# Shaping a Minibinder for an Ankyrin Repeat Protein

The target was an ankyrin repeat domain-containing protein from unclassified Gemmatimonadota.

Target sequence: MEAAQEIFDVVRAGDVSRLQALLATNPGLANVRNDRGHSPVLIAQYHRRPEAVAALLAAGPDLDIFDAASVGRTERVAELLDRDPSLVNAYSSDGFYPLGLAAFFAHPDTVRLLLSRGADVAQVARNPMKVQPR

Starting binder sequence: MSEEEEEAVKIVREFMESAAEALLELFDELSKKKKESLINQVEAIFDRPIEYFSEYLSEDKIEELKEEKKEIIDALRKLV

Structure prediction before any mutation:
Amino acid sequence: MEAAQEIFDVVRAGDVSRLQALLATNPGLANVRNDRGHSPVLIAQYHRRPEAVAALLAAGPDLDIFDAASVGRTERVAELLDRDPSLVNAYSSDGFYPLGLAAFFAHPDTVRLLLSRGADVAQVARNPMKVQPR
Amino acid sequence: MSEEEEEAVKIVREFMESAAEALLELFDELSKKKKESLINQVEAIFDRPIEYFSEYLSEDKIEELKEEKKEIIDALRKLV
Repeated sequence: MEAAQEIFDVVRAGDVSRLQALLATNPGLANVRNDRGHSPVLIAQYHRRPEAVAALLAAGPDLDIFDAASVGRTERVAELLDRDPSLVNAYSSDGFYPLGLAAFFAHPDTVRLLLSRGADVAQVARNPMKVQPR
Repeated sequence: MSEEEEEAVKIVREFMESAAEALLELFDELSKKKKESLINQVEAIFDRPIEYFSEYLSEDKIEELKEEKKEIIDALRKLV
């Protein structure tokens, strides 16, 4: 099984021992994205796998603003916005945006930061595009 | 119910409860307009976990979770 494909399976299952072994071999696996644009961090969040989230973050991934908002890394969000303020209202490829992710994953401090940096309170999630087979 | 369905239902309910609690923590800091807008954002995004887990959920459970979402969102709006 390809290691990039396997990391999503082990994160979904919460198999922290196998996850740590994969990351020890290749820490960059924490940064890959699946067919739908999801990171392993986002998948771990959806499956409520906090030990998997901790292991992924310990590998030192280069969190983008969507992943940072989803895990409540408020200082990382601030760093990214200091470098590129336009990220505050950006959409990910799967239609998420930083304020919505921080609110949905219950990170009030990150919500406060995003609002202070001009997050658009009228912004709404976009529906994922339905992709026809092929 | 299957074990996979029970876990999916539990996860979706935990997301709904956690998001509502986070919004309530912020309420005293937000204007009425910002409260309404943030509630609308959570409502709009909240179908995503139901859709993500839909392969593990019966149609009856999907409708039950959507009704629970509506009840939570309506309760939050009454507090605005």

Nothing was measured in a laboratory: every structure and outcome below was a computational prediction.

## The central nonpolar surface

Introduced together into the starting binder, S18D, A22F and I45L produced a gain in predicted binding. On binder helix 1, S18 had only grazed the target, whereas D18 formed a salt bridge with target R48. F22 kept the alanine's contacts with target A106 and P108 and extended to A103, H107 and V111. On helix 2, L45 stayed against target G100 and F104 but left F96. Charge pairing and fuller nonpolar coverage were both plausible benefits, although no single mutation could be credited. This design became the incumbent, the best so far and the basis for further changes.

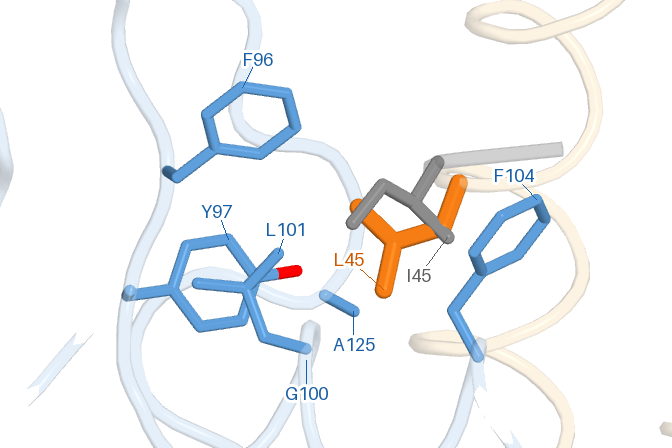
Binder mutation I45L near target F96, G100 and F104, with the old side chain gray, the new one orange and target residues blue. Dashes in these pictures mark polar contacts in a single prediction; a bond that most other predictions lack is treated as absent in the text.

P49L, in binder helix 2, sent predicted binding far above that of the incumbent. The proline had rested on target F104; the leucine lay against target Y46, and the binder's pose shifted. Proline lacks the backbone amide hydrogen that a regular helix uses, so the gain may have reflected better helix geometry as well as the new contact. L49 was carried forward.

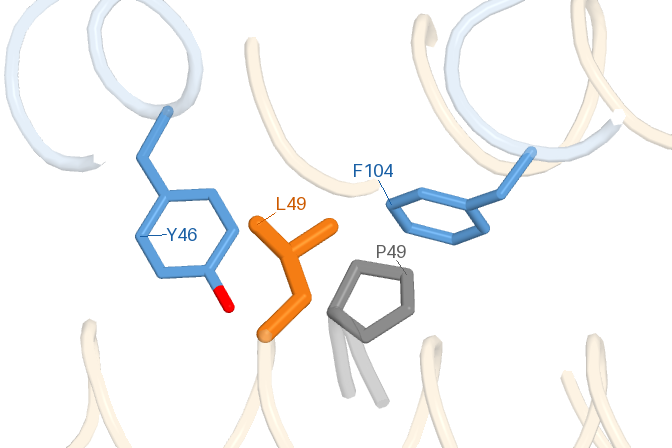
Binder mutation P49L beside target Y46 and F104.

## Polar contacts along helix 2

Q41M with E51D seemed to diminish modelled affinity. Binder Q41 had hydrogen-bonded to the backbone of target G95 and Y97. Methionine, which has no side-chain amide, offered only nonpolar contact with target Y97, L99 and V121. At binder position 51, a marginal contact with target R36 disappeared. The lost hydrogen bonds were the likelier cause, though the mutations were not separated, and neither was kept.

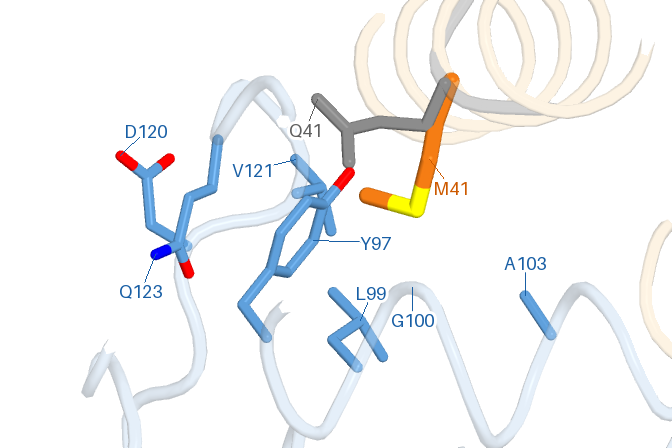
Binder mutation Q41M near target Y97, L99 and V121, with the old binder laid onto the new pose.

Predicted binding by the S37V design trailed that of the incumbent. Binder S37 had hydrogen-bonded to target Y97 and sat against V121, while valine merely brushed target V121 and A122. Nearby, binder Q41 lost its bond to the backbone of target G95. A branched side chain without a hydroxyl probably suited this partly polar site poorly, and serine stayed.

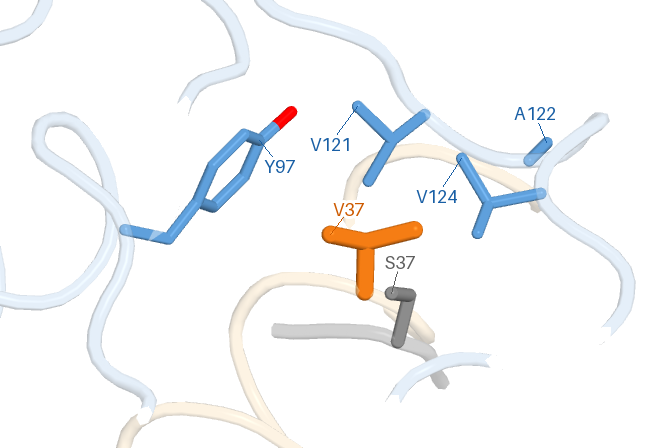
Binder mutation S37V near target Y97, V121 and A122.

The binder bearing Y52W was predicted to hold the target less well than the incumbent. Like the tyrosine, tryptophan met target H38, I43, Y46 and H47 and hydrogen-bonded to H47, so local contacts did not explain the decline. Farther away, backbone hydrogen bonds involving binder S37 and Q41 vanished, perhaps because the larger ring altered the seating of the helix. Y52 was retained.

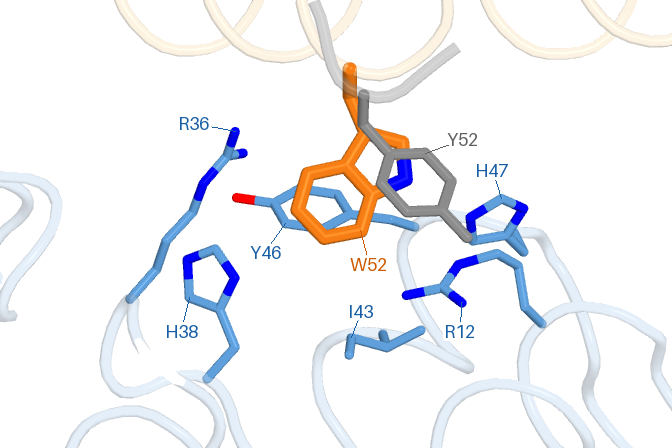
Binder mutation Y52W among target H38, I43, Y46 and H47.

## Nonpolar side chains on both helices

Introduced into the incumbent, F22Q produced a loss in predicted binding. From helix 1, the glutamine still reached target A106 and P108 but gave up A103 and V111. Because the mutation stood alone, it supported the inference that this largely nonpolar patch preferred a broad hydrophobic ring to a flexible amide. F22 remained.

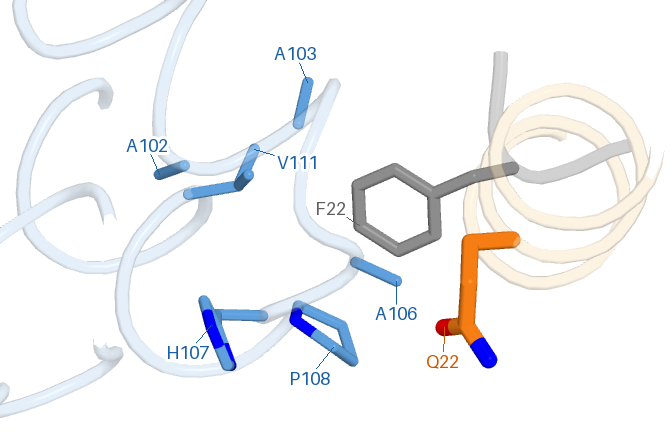
Binder mutation F22Q facing target A103, A106, P108 and V111.

L38I, in binder helix 2, left computed binding level with the incumbent. Isoleucine preserved the contact with target L99 but lost that with A103, along with a backbone hydrogen bond to target Y97. The bonds from binder S37 to target Y97 also disappeared, which suggested that they were dispensable. The mutation was not adopted.

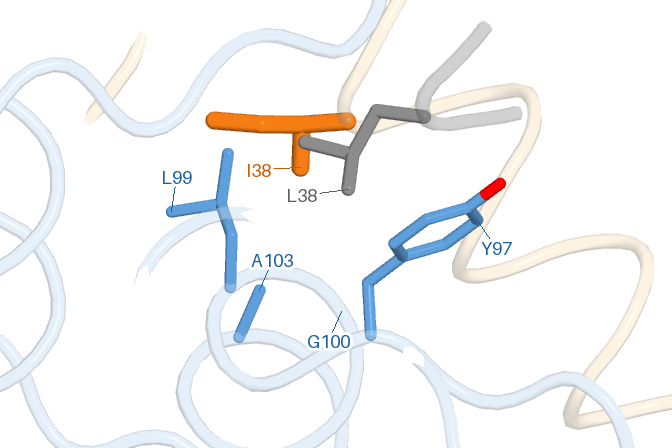
Binder mutation L38I near target Y97, L99 and A103.

L49F appeared to reduce predicted affinity. The phenylalanine touched target F104 as well as Y46, the leucine's partner, so the local contacts gave no clear reason for the loss. A rigid ring may have fitted between these aromatic residues less comfortably than leucine, which stayed in place.

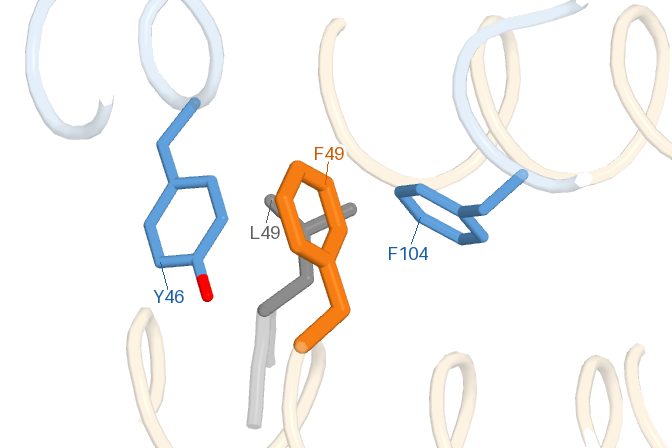
Binder mutation L49F beside target Y46 and F104.

## Around target F104 and V121

Predicted binding by the F15R design surpassed that of the incumbent. On binder helix 1, F15 had lain against target Y46, R48, F104 and F105. Arginine kept the contacts with F104 and F105 and added a hydrogen bond to the F104 backbone, although it placed a positive charge near target R48. Its long aliphatic stem and hydrogen-bonding tip apparently outweighed that repulsion. R15 joined the incumbent.

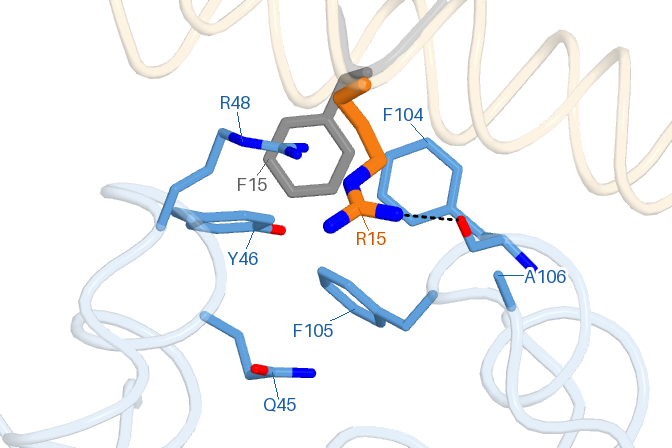
Binder mutation F15R among target Y46, R48, F104 and F105.

The binder bearing A44L and L49E was computed to bind more weakly than the incumbent. On helix 2, L44 kept the alanine's contact with target F96 and added N127. E49 met target Y46 and F104, just as L49 did in this incumbent. Sheltering a carboxylate from water between aromatic rings was probably costly, but a contribution from A44L could not be excluded. Both mutations were dropped.

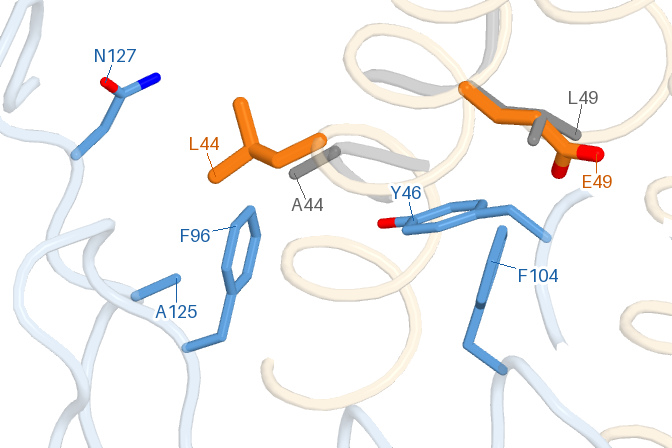
Binder mutations A44L and L49E near target Y46, F96, F104 and N127.

Placed in the incumbent, S37T produced no net change in predicted binding. Threonine maintained the serine's contact with target V121 and added a hydrogen bond to its backbone. Threonine resembles valine in shape but retains a hydroxyl, which may explain why it was tolerated, although the two were tested in different incumbents. Serine was kept.

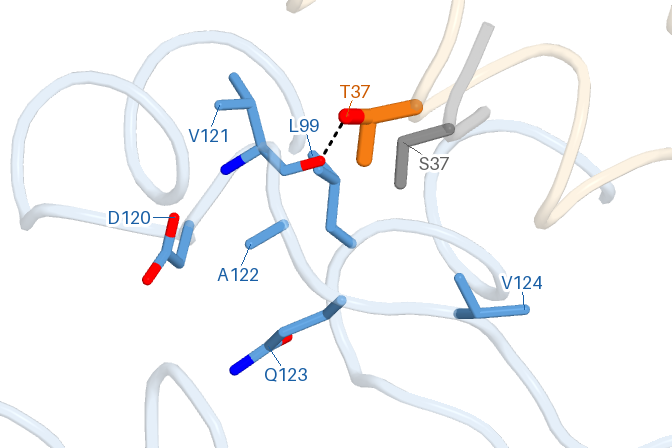
Binder mutation S37T near target D120, V121 and V124.

## The aromatic patches and their borders

R15T with F53W brought predicted binding below that of the incumbent. The shorter T15 hydrogen-bonded to target R48 and still touched F104, but lost the bond to the F104 backbone and the contact with F105. On binder helix 2, F53 had spanned target Y46 and H47, whereas W53 met only H47. Either change could have been responsible, and neither was carried forward.

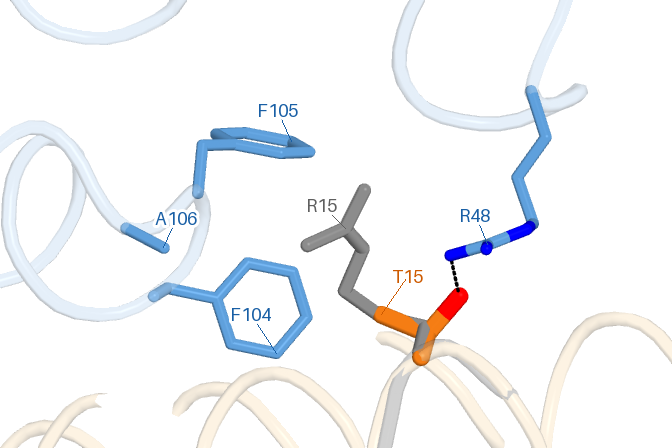
Binder mutation R15T near target R48, F104 and F105.

Together, F22I, L38M and F53T seemed to diminish modelled affinity sharply. Binder I22 no longer reached target H107 or V111, M38 kept target L99 but lost A103, and T53 left target Y46 and H47 altogether. Neighboring binder Y52 also lost its hold on target H47. Thinning the packing at separate patches at once probably accounted for the size of the drop. The incumbent stood.

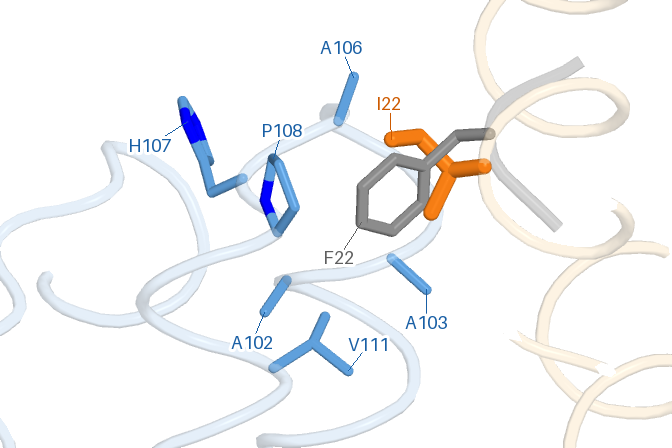
Binder mutation F22I facing target A103, A106, H107, P108 and V111.

Predicted binding by the design with A19T and R48F far surpassed that of the incumbent. On helix 1, T19 kept the alanine's contact with target F104 and added a hydrogen bond to its backbone. On helix 2, binder R48 had formed a salt bridge with target D94 and leaned on F96. Phenylalanine gave up the salt bridge but lay against target Y46, D94 and F96, while binder Y52 lost touch with target H38 and Y46. The added hydrogen bond, the aromatic packing or both could have supplied the gain, and both mutations were kept.

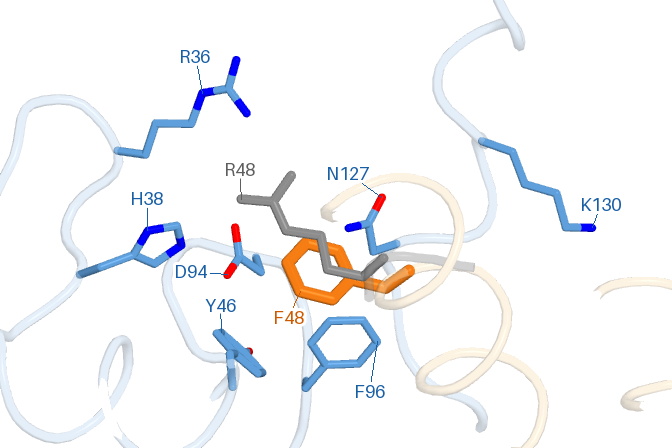
Binder mutation R48F among target Y46, D94 and F96.

## The rim of the interface

The binder bearing E51A was expected to hold the target about as well as the incumbent. This helix 2 glutamate had only skimmed target Q132, and alanine made no lasting contact. The side chain apparently contributed little, and the incumbent was unchanged.

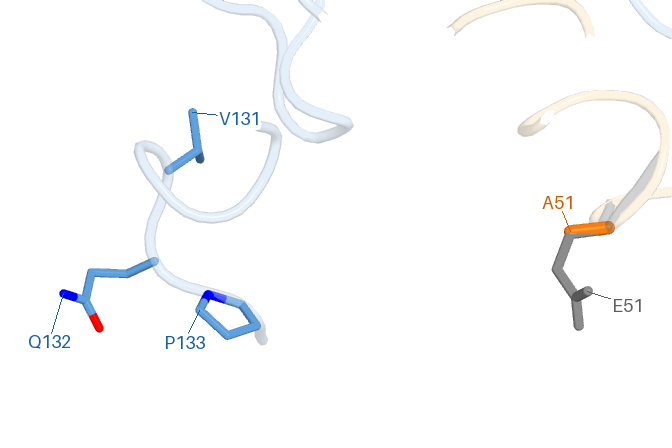
Binder mutation E51A near target V131, Q132 and P133.

Introduced into the incumbent, S37T and E51Y produced no appreciable change in predicted binding. T37 traded the serine's contact with target V121 for glancing approaches to L99, D120 and Q123, and binder N40 parted from target V124. Binder Y51 settled against target P133. These peripheral changes were either unimportant or offset one another, and neither mutation was adopted.

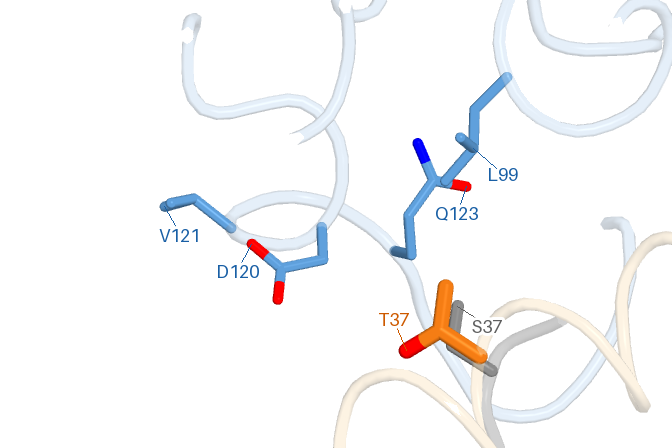
Binder mutation S37T near target L99, D120, V121 and Q123.

## The whole interface

The best design overall carried F15R, S18D, A19T, A22F, I45L, R48F and P49L. Its predicted binding was far better than that of the starting binder, and its interface was modelled with confidence.

Final binder sequence: MSEEEEEAVKIVRERMEDTAEFLLELFDELSKKKKESLINQVEALFDFLIEYFSEYLSEDKIEELKEEKKEIIDALRKLV

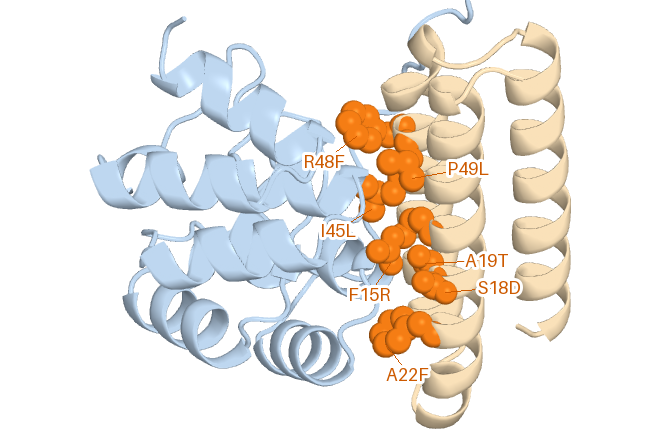
The whole final complex, with the target pale blue, the binder pale orange and side chains that differ from the start as orange spheres.

The predictions favored a binder that covered the target's aromatic surface at Y46, F96 and F104 with nonpolar side chains from helix 2. In the best design these were L45, F46, F48 and L49, with the clearest evidence for leucine at position 49. Binder Y52 and F53 extended the coverage to target H47, and binder Q41 supplied an amide that bonded to the target backbone.

On helix 1, the predictions favored phenylalanine at position 22 for the patch around target A103, P108 and V111, and arginine at position 15, within reach of the target F104 backbone. Binder T19 bonded to the same backbone and D18 paired with target R48, although each arrived alongside other mutations. Acidic binder residues E7, E14 and E29 complemented target R49, R48 and R112, respectively, but were never varied.

The predictions disfavored proline or phenylalanine at binder position 49, glutamine at 22, valine at 37 and tryptophan at 52. Designs with a charge at 49, methionine at 41, threonine at 15 or a replacement for F53 also fared worse, though these were tested only in combinations. Threonine at 37, isoleucine at 38 and alanine or tyrosine at 51 were tolerated without predicted benefit.